Engineer: The target is a response regulatory domain-containing protein from Desulfovibrionaceae.

Target sequence: MDILIVTSRPEHWAPVLPVMEGRGASVRQAGSLEQGMELVRQQAPALAVLDLGLEPEELRKAVIDILMVNAMIHTAAVSPMTAAEFHDKMEGLGMLMSLPVDFSVQDVEKMMTALEGLAG

Starting nanobody: QVQLQESGGGLVQAGGSLRLSCAASAALSRGNIMGWYRQAPGKERAAAAAALSSGITNAADSVKGRFTISRDNAKNTVYLQMNSLKPEDTAVYYCAARELDPDSRSYWGQGTQVTVSS

Analyst: All structures and effects discussed here are computed, with each outcome resting on how a model rates the predicted interface rather than on a measurement.

Engineer: Numbering sequentially along each chain, the first round is S104N in the binder's CDR3. What happens?

Analyst: Predicted affinity is higher. Serine only grazes the target's G94, and asparagine brushes both G94 and H74. Nearby, the binder's D101 gains hydrogen bonds to the backbone of target L93 and G94. The benefit may therefore be indirect, through how CDR3 sits against that target loop. This design becomes the incumbent.

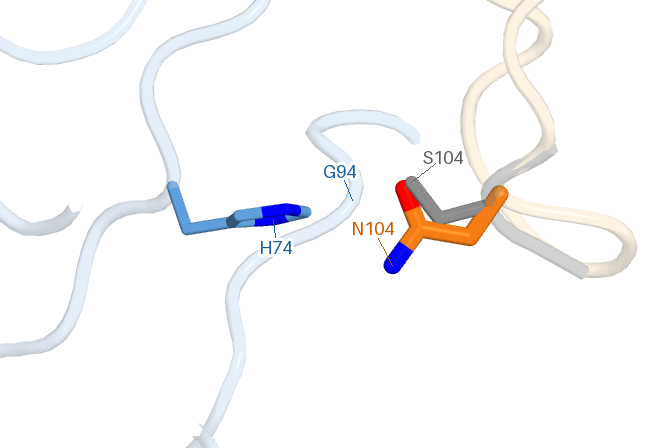
S104N beside target H74 and G94, with the old side chain in gray, the new one in orange and target residues in blue. Throughout, dashed lines are the polar contacts of just the one model drawn; a bond that most other predictions lack is treated as absent in the text.

Engineer: What about S54T in CDR2?

Analyst: Predicted affinity is about the same. Neither serine nor threonine keeps steady contact with the target, so the added methyl group has no obvious partner. The binder's framework residue Y37 picks up a hydrogen bond to target N70, without a clear benefit. S54 stays.

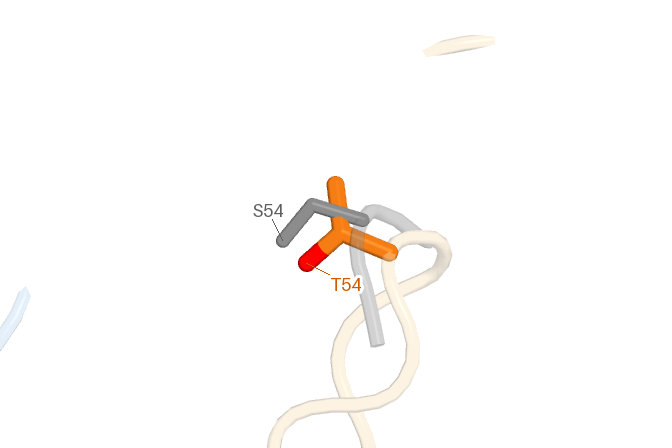
S54T, with no target residue near enough to be drawn.

Engineer: Next come A50T in CDR2 and R98K in CDR3, together.

Analyst: That variant is predicted to bind far worse, and the model cannot place it reliably. In the incumbent, A50 rests against M68 on a target helix. R98 lies against target A71 and hydrogen bonds to the backbone of A71, I73 and G94. Lysine keeps the charge but lacks arginine's broad, flat array of hydrogen bond donors, while threonine may crowd M68. Either could be responsible, and neither is kept.

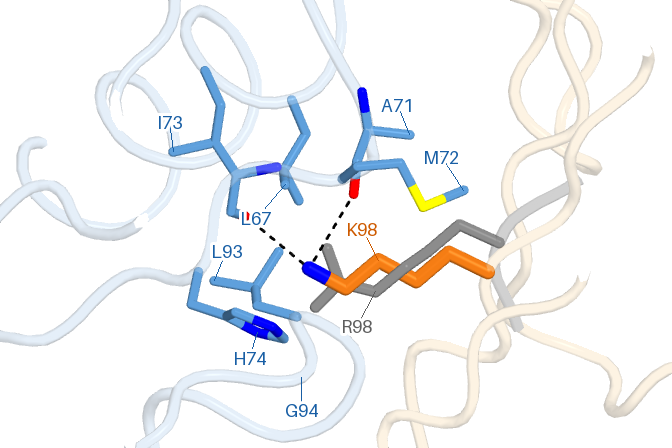
R98K among target residues including A71, I73 and G94.

Engineer: How does T57S in CDR2 fare with D101N in CDR3?

Analyst: Predicted affinity is lower. T57 has only a glancing contact with target M68, and serine loses it. D101 sits against target G92 and hydrogen bonds to the backbone of G92, L93 and G94, whereas asparagine holds no steady contact. The binder's R98 also stops resting against A71. A carboxylate is a good partner for backbone NH groups, so the neutral amide may fit less well, but the mutations are not separated. Both are dropped.

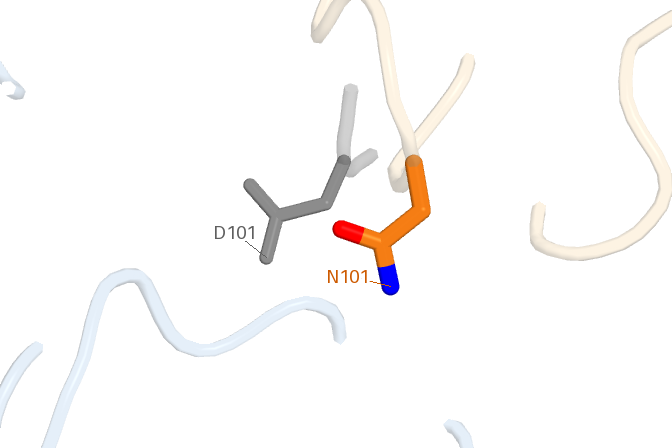
D101N, with the old binder overlaid on the new pose and no target residue close enough to show.

Engineer: And N58F in CDR2 with D101T?

Analyst: The pair is predicted to bind much worse, with no trustworthy arrangement of the complex. The binder's N58 both lies against target M68 and hydrogen bonds to its backbone. Phenylalanine cannot make that bond and needs more room. Threonine also removes the carboxylate facing the target's G92 to G94 loop, so this round alone cannot apportion the loss. The incumbent stands.

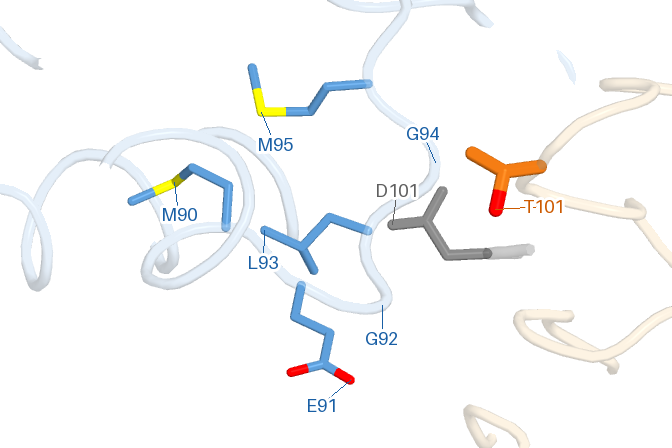
D101T beside the target stretch from M90 to M95.

Engineer: What follows from R98H and N104S, both in CDR3?

Analyst: Predicted affinity is far lower, and the binding position becomes uncertain. N104S undoes the first round, replacing the asparagine that skims target H74 and G94. Histidine is shorter than arginine and mostly neutral, so it probably cannot span the backbone of A71, I73 and G94. Since the starting design has a well-defined interface with S104, R98H is the likelier cause. Neither mutation carries forward.

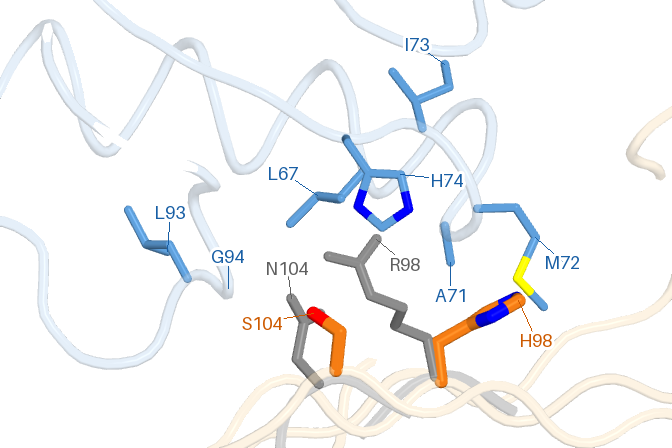
R98H and N104S overlaid on the earlier design's pose, near target A71, I73, H74 and G94.

Engineer: Take L100N alone, also in CDR3.

Analyst: It is predicted to bind far worse. Leucine nestles against target G92, L93 and G94, while the asparagine variant has no dependable placement. Asparagine is roughly similar in shape but polar, which suggests that this spot favors a nonpolar side chain. L100 is retained.

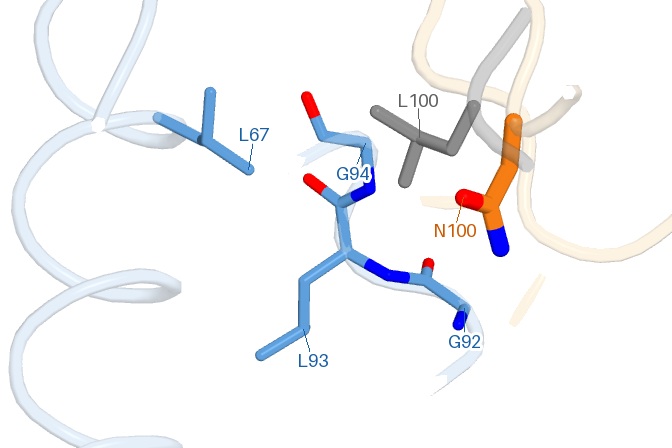
L100N superposed on the earlier design's pose, with target L67, G92, L93 and G94.

Engineer: What does L100I do at the same position?

Analyst: Predicted affinity is again much lower, and the model settles on no reliable complex. Isoleucine is as hydrophobic as leucine but branches right next to the backbone, which may spoil the fit against target G92 to G94. Together, these rounds suggest that the site needs leucine's shape as well as its nonpolar character. The incumbent is unchanged.

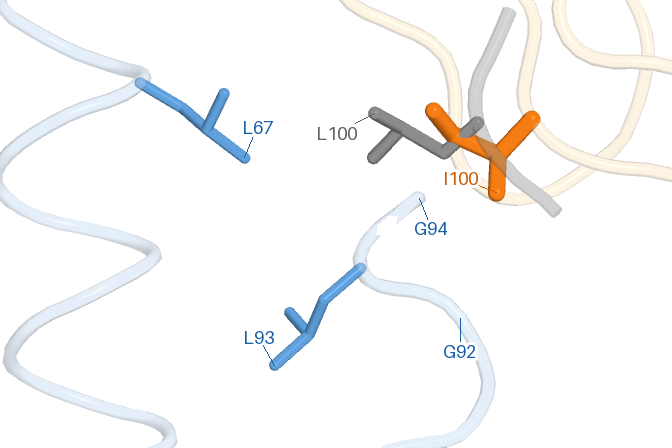
L100I set onto the earlier design's pose, next to target L67 and G92 to G94.

Engineer: How about D101W?

Analyst: Tryptophan there is predicted to bind far worse, leaving the docking uncertain. Aspartate is small and tucks against target G92 while bonding to the loop's backbone. A large indole ring probably cannot be accommodated so close to that main chain. The mutation is discarded.

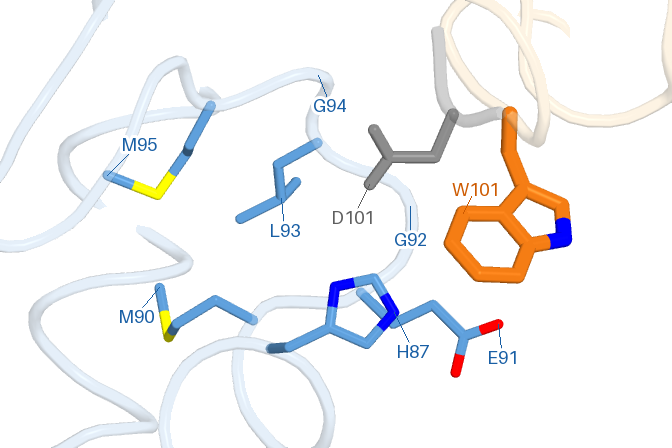
D101W placed on the earlier design's pose, with target H87 and M90 to M95.

Engineer: Now R98K combined with D101K.

Analyst: Predicted affinity is far lower, with no credible binding geometry. Both original residues hydrogen bond to the target's backbone, and both reach G94. Lysine at binder position 98 offers a narrower set of donors, and at 101 it replaces a short acceptor with a long, positive donor. Either change could disrupt the network. R98 and D101 remain.

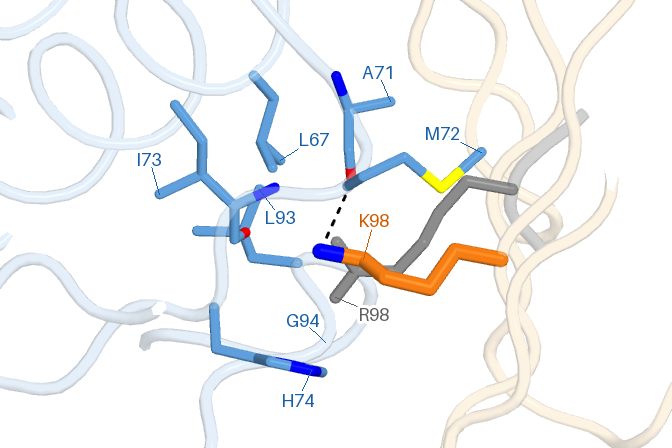
R98K with surrounding target residues, including A71, I73 and G94.

Engineer: Over in CDR2, what comes of L52M with S53D?

Analyst: This design is predicted to bind far better and becomes the incumbent. Methionine lies against target M68, as leucine does, and neither residue at binder position 53 makes steady contact. Elsewhere, the binder's I56 now meets M68, and Y37 hydrogen bonds to N70. Flexible methionine may let CDR2 close more snugly around M68. The Y37 bond also appears with S54T to no clear effect, so the contacts only partly explain the gain, and the credit belongs to the pair.

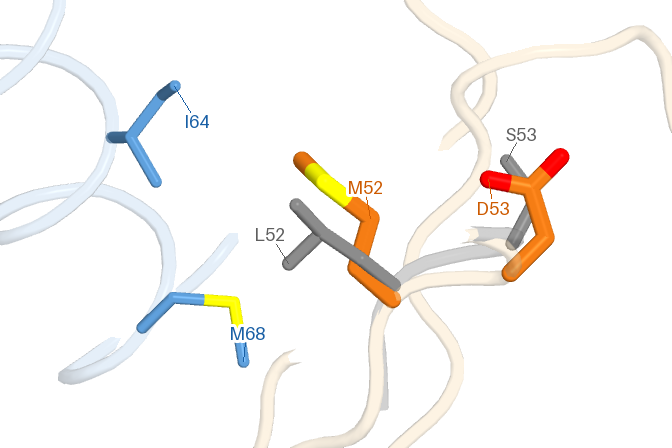
L52M and S53D, with target I64 and M68.

Engineer: Staying in CDR2, what about A50K and A51L?

Analyst: Predicted affinity is much lower. Lysine keeps alanine's contact with target M68 and adds hydrogen bonds to the backbone of M68 and V69, while leucine loses A51's faint touch on M68. The binder's Y37 and A96 gain contact with target M72, but I33 leaves L67, A47 leaves N70, and Y37 loses its bond to N70. The larger side chains seem to shift the binder, costing more than the new bonds supply. Both alanines stay.

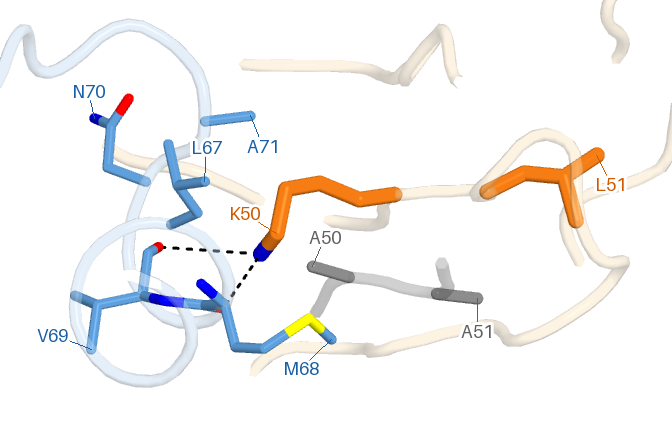
A50K and A51L beside target L67 to A71.

Engineer: Then I33V in CDR1 together with D101R?

Analyst: They are predicted to bind far worse, and the model is unsure where the nanobody belongs. I33 covers a hydrophobic patch of target L67, M68 and A71, which the smaller valine may fill less well. Arginine brings bulk and the opposite charge to D101's place against the G92 to G94 loop. Their separate effects are unknown, and neither is adopted.

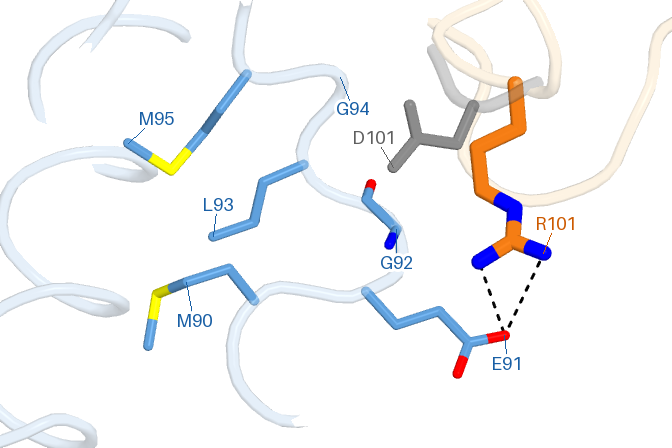
D101R alongside target M90 to M95.

Engineer: What does D101T do on its own?

Analyst: Predicted affinity is essentially unchanged. Threonine stays against target G92 but gives up the hydrogen bonds to the backbone of G92, L93 and G94. Those bonds are thus dispensable in this incumbent, and compact size may matter more. Their loss alone is a doubtful explanation for the earlier D101N result. Suspicion also shifts toward N58F in its pairing with D101T, although that round has a different background. With no gain, D101 stays.

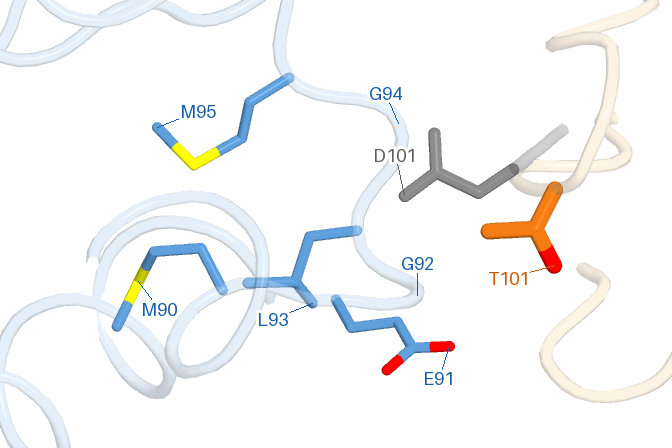
D101T next to target G92, L93, G94 and their neighbors.

Engineer: And A96D, at the base of CDR3?

Analyst: It is predicted to bind much worse. Alanine only just reaches target M72, whereas aspartate presses against it, and the binder's L100 loses contact with G94. Setting a charge against a nonpolar methionine probably costs hydration without providing a partner in return. A96 is kept.

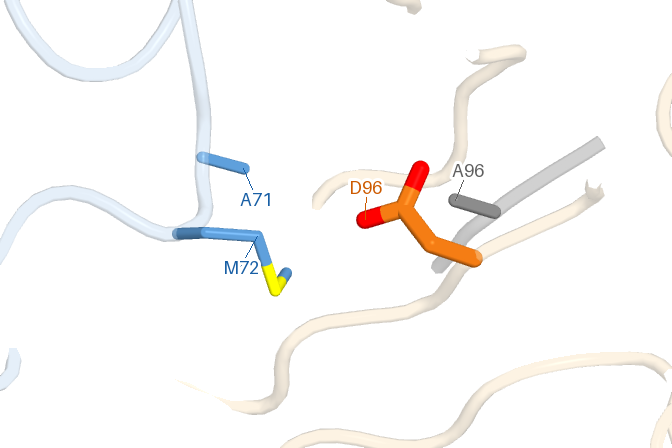
A96D with target A71 and M72.

Engineer: Suppose D101T is paired with S106P in CDR3.

Analyst: Predicted affinity is far lower. Proline touches target M72, as serine does, but T101 makes none of aspartate's backbone bonds and merely skims G94, while L100 loses its contact with G94. Since D101T alone is neutral in the same incumbent, the loss points to S106P, at least in this combination. Proline's rigid backbone may reshape CDR3. The pair is dropped.

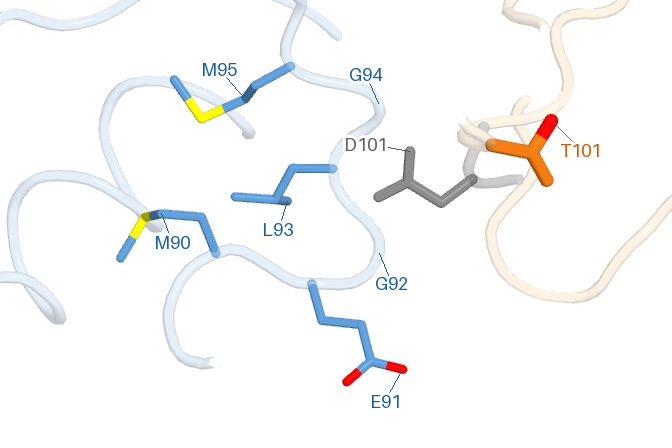
D101T near the target segment spanning M90 to M95.

Engineer: What is the effect of N58M in CDR2?

Analyst: The variant is predicted to bind far worse. Methionine keeps the contact with target M68 but loses the hydrogen bond to its backbone. The binder's Y37 loses its bonds to N70 and A71, and I33 comes off L67. New contacts, from Y37 and A96 to target M72 and from E44 to target Q43, do not compensate. Asparagine's bond seems to hold the binder in register, which would also fit the N58F round. N58 remains.

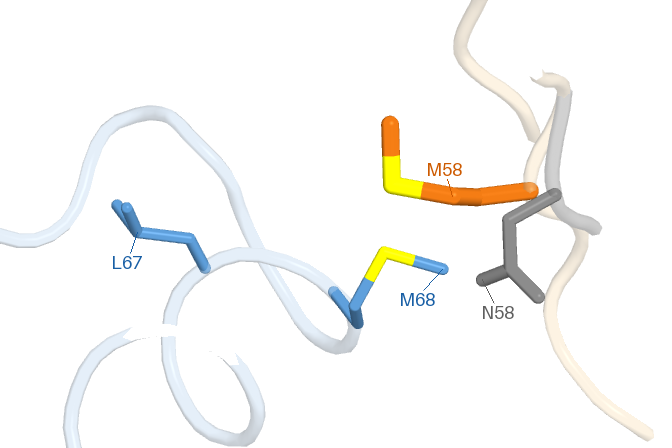
N58M near target L67 and M68, with the old binder superposed on the new pose.

Engineer: How do G31P in CDR1 and I56L in CDR2 turn out?

Analyst: Predicted affinity is higher, and both carry forward. Glycine has no steady contact, while proline rests against target G92 and may also stiffen CDR1. Leucine preserves isoleucine's contact with M68, with different branching. The added contact is a plausible source of the gain, but neither mutation is tested alone.

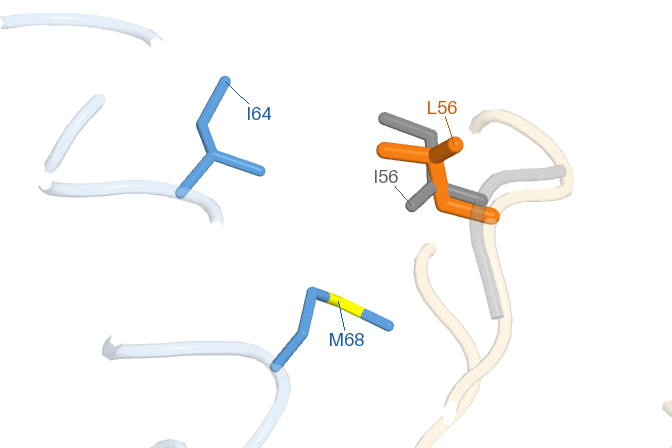
I56L beside target I64 and M68.

Engineer: Which design is best overall?

Analyst: The one carrying G31P, L52M, S53D, I56L and S104N. It is predicted to bind far better than the start, and its modelled interface is confident.

Final sequence: QVQLQESGGGLVQAGGSLRLSCAASAALSRPNIMGWYRQAPGKERAAAAAAMDSGLTNAADSVKGRFTISRDNAKNTVYLQMNSLKPEDTAVYYCAARELDPDNRSYWGQGTQVTVSS

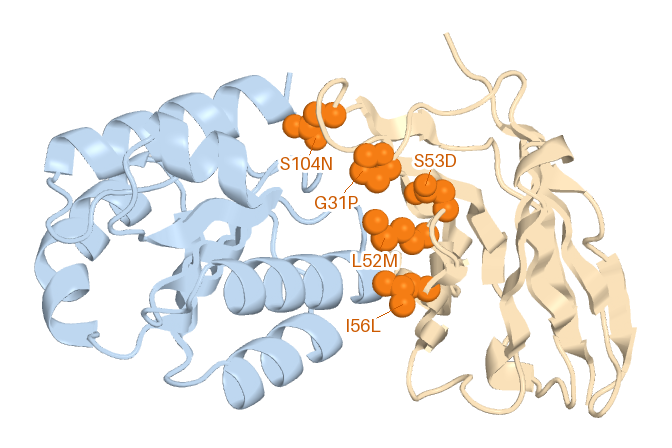
The whole final complex, with the target in pale blue, the binder in pale orange and side chains that differ from the start as orange spheres.

Engineer: So what does this target want from a binder?

Analyst: The predictions favor nonpolar cover for the target's helical L67 and M68, provided by binder I33, a small A50, M52 and L56. Beside them, they favor asparagine at binder position 58, bonding to the M68 backbone. Framework Y37 and A47 meet target N70, while S106 and W108 lie against target M72.

The target's loops offer backbone groups for hydrogen bonding. Binder R98 bridges A71, I73 and G94, and every variant replacing it is predicted to bind far worse, though it is never changed alone. Position 100 favors leucine, which in the final design sits against target L67 and L93. Position 101 takes a compact aspartate or threonine against G92, with P31 alongside and N104 favored at the edge.

The predictions argue against bulk at binder position 101, asparagine or isoleucine at 100, a hydrophobic replacement at 58 and a negative charge at 96. Less certainly, they disfavor proline at 106 and larger residues at 50 and 51. Added contacts appear to be a poor trade when they cost the existing fit around target L67 to A71.